# Reading a nanobody interface through its substitutions

The target was 4a-hydroxytetrahydrobiopterin dehydratase from Pseudomonadota: MNDDFQGWERRDKPPTLFRRFAFAQYAQTRAFLDALSALSEEIQRHPQNINFGTTYVNITIGAVDDTALSAEDEQFAGRIAALAERGE

The starting binder was a 126-residue nanobody: QVQLVESGGGLVQAGGSLRLSCAVSGRTSDTAFDGWFRQAPGKEREFVAGIIVLIRMKYVADSAKGRFTISRDNAKNSVYLQMDSLKPEDTALYYCAASLSSFVDIYTLGRQMDYWGQGTQVTVSS

The two are predicted to dock like this:
Amino acid sequence: MNDDFQGWERRDKPPTLFRRFAFAQYAQTRAFLDALSALSEEIQRHPQNINFGTTYVNITIGAVDDTALSAEDEQFAGRIAALAERGE
Amino acid sequence: QVQLVESGGGLVQAGGSLRLSCAVSGRTSDTAFDGWFRQAPGKEREFVAGIIVLIRMKYVADSAKGRFTISRDNAKNSVYLQMDSLKPEDTALYYCAASLSSFVDIYTLGRQMDYWGQGTQVTVSS
């Protein structure tokens, strides 16, 4: 079910991982977004869904259909969470 | 209104390369997401590649991954699609599209685009 250790909410229909990242100010949000862009380029993957504002980033990882979440999806989610923990 | 003008299409042999360009202009010229779609005769229009303008985060459809590269020149307000290792199945009318929203959902992108160009033909012969 949910994995509180990783901080992502597991969802169904379709199977996805969701997380809202919150930041104190735009500079931190932007640093996270820039790091996310670099990670996405490095591993050639991107979030299925992304929505962001001045102090938040909402990210959904998973397939567009009923395809089950893969180990790669979970690894991607973990690396994204690590970017937020850098405190930038 | 925002205007999108594609260029760079043409006839190329399989294995060849083409570079498509899309100039984004108009009184409201700041778009949030720019993308390329294509449509072959008798088929539904499909997403090819896109870019979130602010952070330059790139989206590439599986059918194009490793072969097509999207980039953006913010000073010229232009987006490019470099197409390498072209195959006959890449033959299609290629459209530039843009959204004023940075919200991205790959499943619904085609319904989210606010502006569309008229398209440029790419034909790949064997």

Numbering runs sequentially along each chain, not by an antibody scheme. The target's site combined a helical face, including Arg30, Leu33, Leu36, Ser37 and Ser40, with a loop bearing His46 and Pro47 and a strand from Gln48 to Phe52. The binder's CDR2 lay mainly against the helix and loop, while CDR3 paired with the strand through backbone hydrogen bonds.

All structures and outcomes were computed, not measured, with each effect judged by comparing predicted interfaces. Each variant was built from the best design so far, called the reference.

## Variant 1

With arginine in place of Lys58, asparagine in place of Ser102 and threonine in place of Ile106, the variant was predicted to outperform the reference as a binder. Thr106 kept the backbone hydrogen bond to target Gln48 and added packing against it. Binder Asp105 gained a hydrogen bond to that glutamine, and binder Ile55 settled against target Ser37. Threonine may suit these polar surroundings, although no substitution was isolated. All three were carried forward.

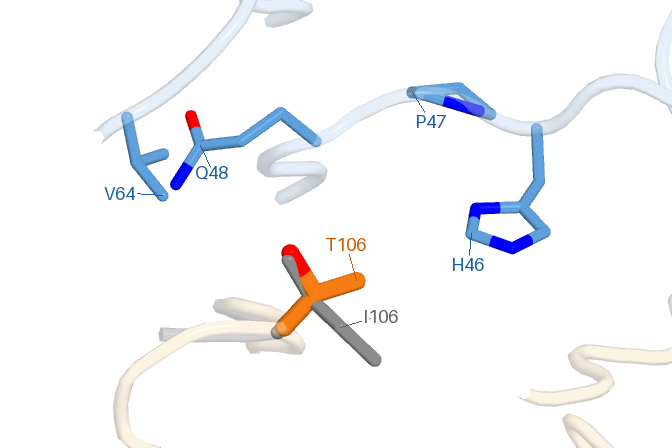
Threonine (orange) in place of Ile106 (gray), with target His46, Pro47, Gln48 and Val64 in blue. Only one of the repeated predictions is pictured each time, with dashes for its possible hydrogen bonds; the text counts only contacts that most of the models share.

## Variant 2

The variant with serine in place of Val104 and asparagine in place of Asp105 was predicted to lose much of its affinity. Ser104 preserved backbone pairing with target Ile50 but lost valine's packing, while Asn105 lacked aspartate's hydrogen bonds to target Gln48 and Asn49. Strand pairing apparently needed side-chain support. The reference stood.

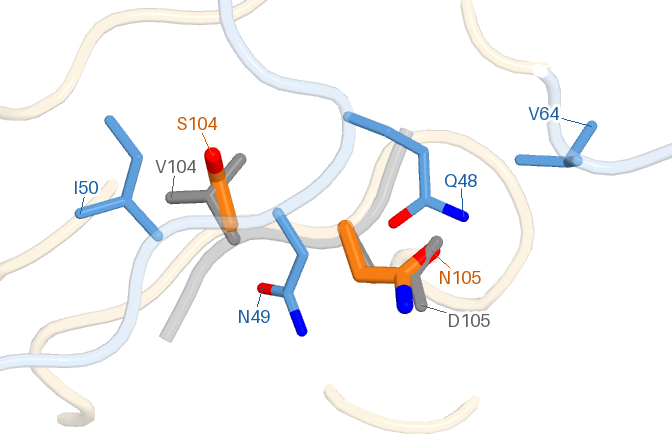
Serine in place of Val104 and asparagine in place of Asp105, with target Gln48, Asn49 and Ile50.

## Variant 3

Threonine in place of Leu54, threonine in place of Arg58 and alanine in place of Tyr59 greatly reduced modelled target engagement. No reliable pose emerged. In the reference, Leu54 rested on target Arg30, and Tyr59 engaged target His46 and Pro47, so shortening them may have removed useful contact. Nothing was retained.

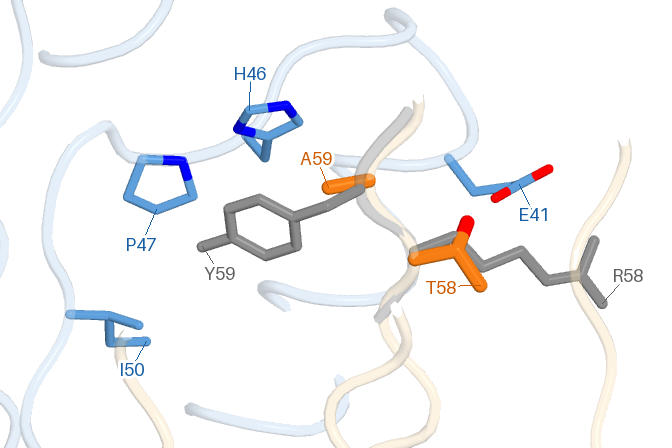
Alanine in place of Tyr59 and threonine in place of Arg58, overlaid on the reference pose, with target Glu41, His46 and Pro47.

## Variant 4

Methionine in place of Ile55, phenylalanine in place of Tyr59 and arginine in place of Phe103 left the reference as by far the better predicted binder. Met55 still reached target Leu33 but let go of target Ser37. Phe59, lacking a hydroxyl, lost the hydrogen bond to the backbone of target Pro47, and Arg103 gave up packing against target Asn49. Any of these losses could have contributed.

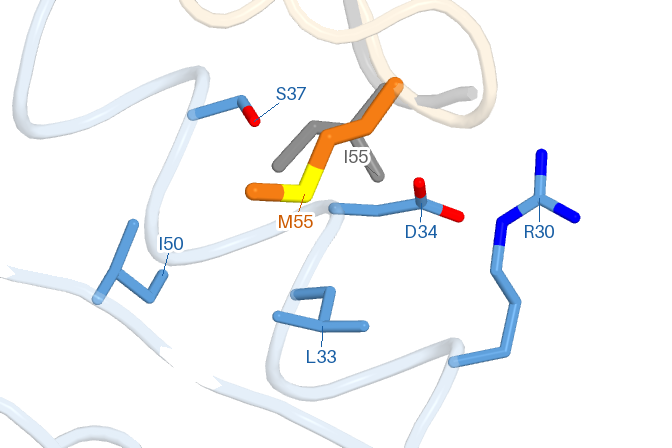
Methionine in place of Ile55, with target Leu33, Asp34 and Ser37.

## Variant 5

The variant with glutamate in place of Leu54 and isoleucine in place of Arg58 suffered a large loss of predicted affinity and was dropped. Glu54 traded leucine's packing on target Arg30 for a salt bridge and a backbone hydrogen bond, and also bonded to target Tyr26. Ile58 no longer grazed the target helix, where binder Ile55 and Met57 lost some packing. The new polar bonds apparently did not offset a looser fit.

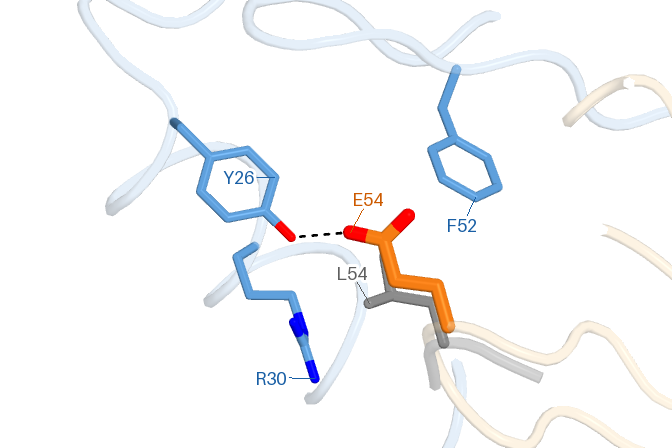
Glutamate in place of Leu54, with target Tyr26, Arg30 and Phe52.

## Variant 6

With glycine in place of Arg56, tyrosine in place of Phe103 and valine in place of Thr106, computed engagement was comparable to the reference, which stayed. Tyr103 added a hydrogen bond to target Asn49, Val106 kept threonine's contacts, and binder Tyr107 reached target Gln48. However, binder Asp105 lost its bond to target Gln48 and its packing on target Asn49. Gains and losses may have cancelled.

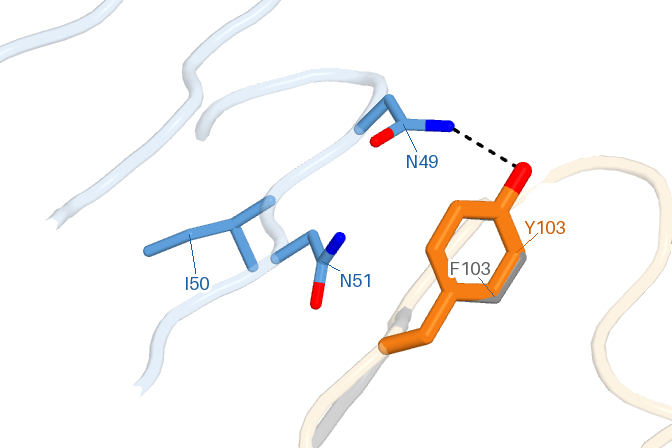
Tyrosine in place of Phe103, with target Asn49, Ile50 and Asn51.

## Variant 7

Against lysine in place of Met57 and valine in place of Thr106, the reference remained much the stronger predicted binder. The variant could not be placed reliably. Met57 had nestled among target Leu36, Ser37, Ser40 and Pro47. Since Val106 was tolerated in variant 6, a charge in this partly nonpolar pocket was the likelier problem.

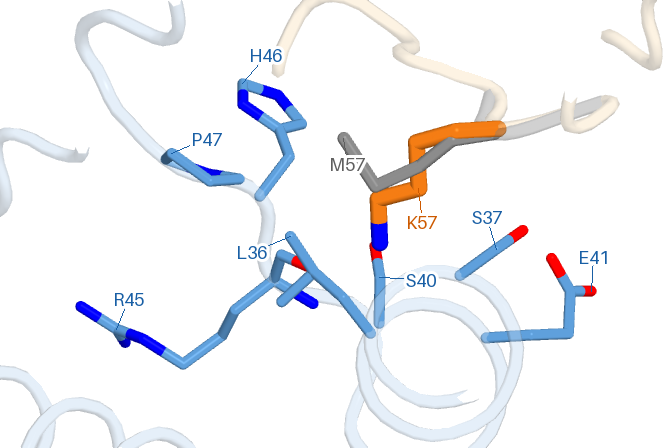
Lysine in place of Met57, overlaid on the reference pose, with target Leu36, Ser37, Ser40 and Pro47.

## Variant 8

The variant with aspartate in place of Ile52, tyrosine in place of Met57 and phenylalanine in place of Tyr107 was expected to lose affinity sharply and was discarded. Its pose was uncertain. Aspartate put a charge where isoleucine had met the ring of target Phe52, and tyrosine may have crowded the methionine pocket. Phe107 preserved the ring of a residue that had touched target Val64.

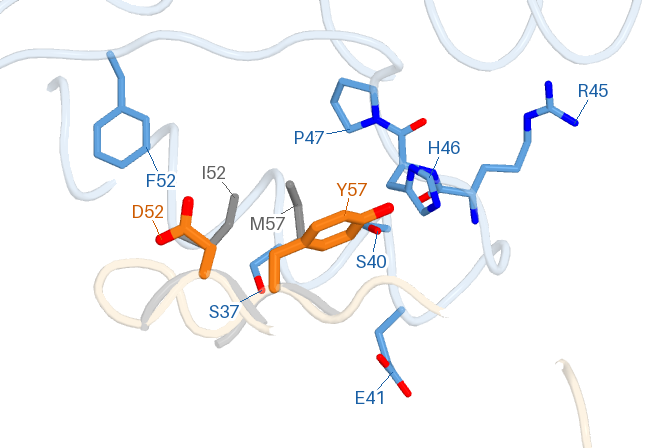
Tyrosine in place of Met57 and aspartate in place of Ile52, overlaid on the reference pose, with target Ser40, Pro47 and Phe52.

## Variant 9

Tyrosine in place of Leu54 and asparagine in place of Thr106 strongly reduced predicted engagement, and neither was kept. The original side chains had packed against target Arg30 and Gln48, respectively. A bulky ring at 54 may have fitted poorly, but without a dependable pose the cause remained open.

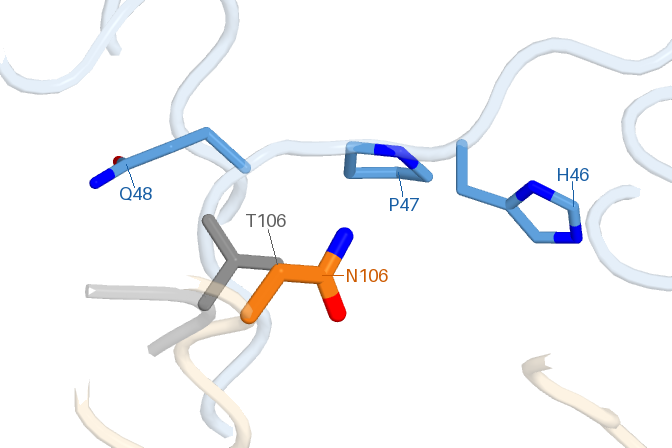
Asparagine in place of Thr106, with target His46, Pro47 and Gln48.

## Variant 10

Tryptophan in place of Leu54 and glutamine in place of Tyr59 left the reference far ahead in predicted binding. Again the pose was unresolved. Tryptophan may have been too large beside target Arg30, while glutamine removed the ring that had leaned on target His46.

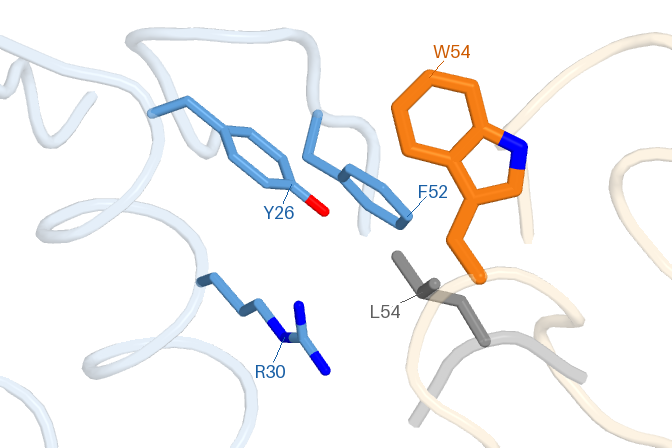
Tryptophan in place of Leu54, with target Tyr26, Arg30 and Phe52.

## Variant 11

The variant with glycine in place of Arg56 and glutamate in place of Gly110 was predicted to gain affinity and became the reference. Position 56 only brushed target Ser37 before and after, and position 110 made no lasting contact. Neighbouring binder Met57, however, gained a backbone hydrogen bond to target Ser37. Glycine's flexibility may have let CDR2 settle, but it had brought no net gain in variant 6, so neither substitution could be credited alone.

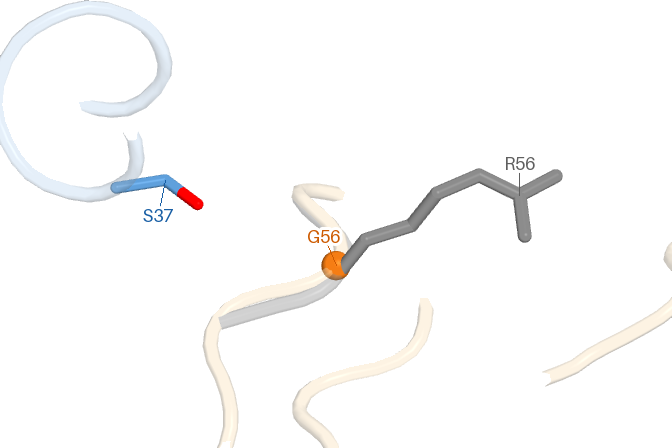
Glycine in place of Arg56, with target Ser37.

## Variant 12

Leucine in place of Asp34 and tyrosine in place of Phe103 left modelled engagement about level, and neither was adopted. Binder position 34, in CDR1, had no steady partner on the target. Tyr103 maintained packing against target Asn49 and Asn51 and added a hydrogen bond to the former, perhaps worth little more than the bond to water it replaced.

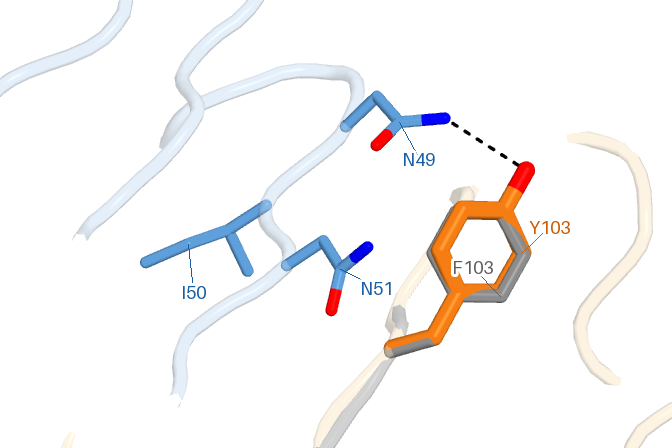
Tyrosine in place of Phe103, with target Asn49, Ile50 and Asn51.

## Variant 13

Against leucine in place of Asn102, tryptophan in place of Phe103 and phenylalanine in place of Val104, the reference remained the far better predicted binder. Its Asn102 and Val104 paired backbone to backbone with target Phe52 and Ile50. That pairing vanished, although Phe104 packed against those residues, and Trp103 left target Asn49 and Asn51. Binder Met57 also loosened on the helix. The added bulk probably pried the strands apart.

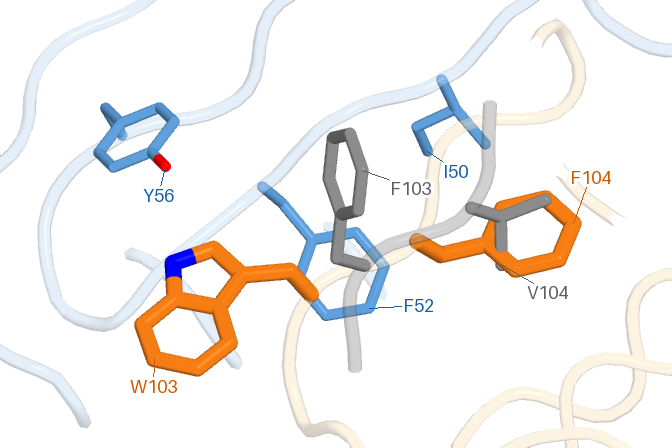
Phenylalanine in place of Val104 and tryptophan in place of Phe103, with the reference overlaid on the new pose beside target Ile50, Phe52 and Tyr56.

## Variant 14

The variant with valine in place of Thr31, leucine in place of Asp34 and lysine in place of Tyr107 was predicted to keep roughly the affinity of the reference, which stayed. The CDR1 positions made no persistent contact. Lys107 exchanged packing on target Val64 for a salt bridge with target Asp66, while binder Asp105 lost its bond to target Gln48, in what seemed an even trade.

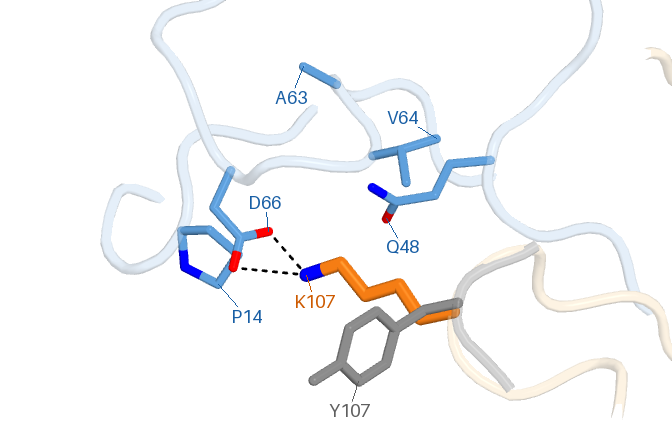
Lysine in place of Tyr107, with target Gln48, Val64 and Asp66.

## Variant 15

Tyrosine in place of Leu54, lysine in place of Ile55 and lysine in place of Arg58 severely reduced computed engagement and were set aside. No trustworthy pose emerged. In the reference, Leu54 touched target Arg30 and Phe52, Ile55 covered target Leu33, and Arg58 formed a salt bridge with target Glu41. Bulk at 54 and charge at 55 were plausible causes.

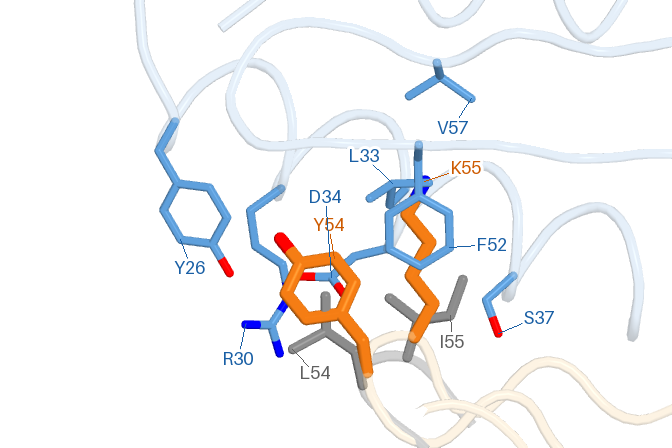
Lysine in place of Ile55 and tyrosine in place of Leu54, overlaid on the reference pose, with target Arg30, Leu33 and Phe52.

## Variant 16

Phenylalanine in place of Leu54, lysine in place of Gly56 and phenylalanine in place of Tyr59 left the reference much the better predicted binder. Phe54 packed against target Tyr26 and Arg30 but lost the backbone bond to the latter, and Phe59 could not bond to target Pro47. Binder Met57 and Asn102 also lost backbone hydrogen bonds, while binder Lys65 bonded to the backbone of target Gln44, suggesting that the whole interface had shifted.

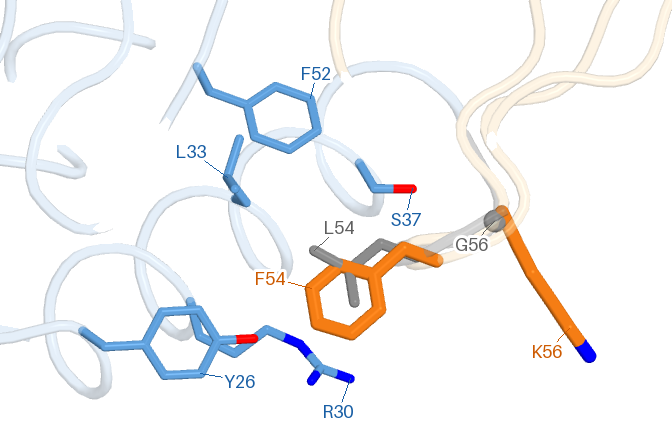
Phenylalanine in place of Leu54 and lysine in place of Gly56, with target Tyr26, Arg30 and Ser37.

## What the target wants from a binder

Variant 11 was the best design, predicted to bind far better than the start. It carried Gly56, Arg58, Asn102, Thr106 and Glu110: QVQLVESGGGLVQAGGSLRLSCAVSGRTSDTAFDGWFRQAPGKEREFVAGIIVLIGMRYVADSAKGRFTISRDNAKNSVYLQMDSLKPEDTALYYCAASLSNFVDTYTLERQMDYWGQGTQVTVSS

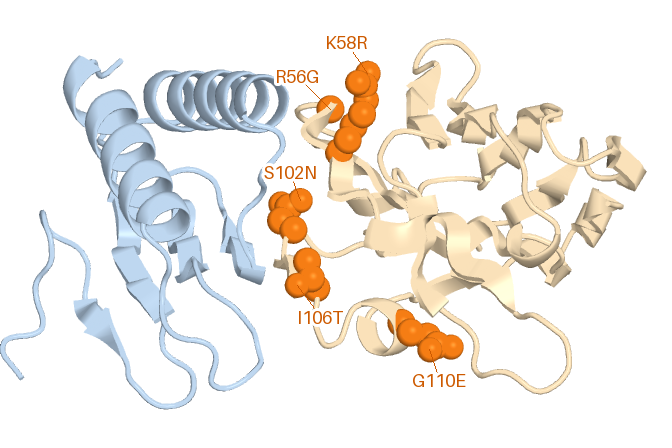
The final complex, with the target pale blue, the binder pale orange and the side chains that differ from the start as orange spheres.

In CDR2, the predictions favored medium-sized nonpolar side chains: Ile52 against target Phe52, Leu54 against target Arg30, Ile55 against target Leu33, and Met57 between the target's helix and Pro47. They also favored Tyr59, whose hydroxyl could reach the target backbone, and Arg58 near target Glu41.

In CDR3, they favored backbone pairing of binder positions 102, 104 and 106 with target Phe52, Ile50 and Gln48. Compact side chains suited these positions, supported by hydrogen bonds from binder Asp105. Position 103 accepted phenylalanine or tyrosine, and position 107 tyrosine or lysine.

The predictions argued against aromatic rings at 54, charges at 52, 54, 55 or 57, removing the hydroxyl at 59, and crowding the paired strand. Because substitutions always came in groups, these preferences remained inferences. Overall, new contacts did not raise predicted affinity when existing packing or backbone bonds were lost.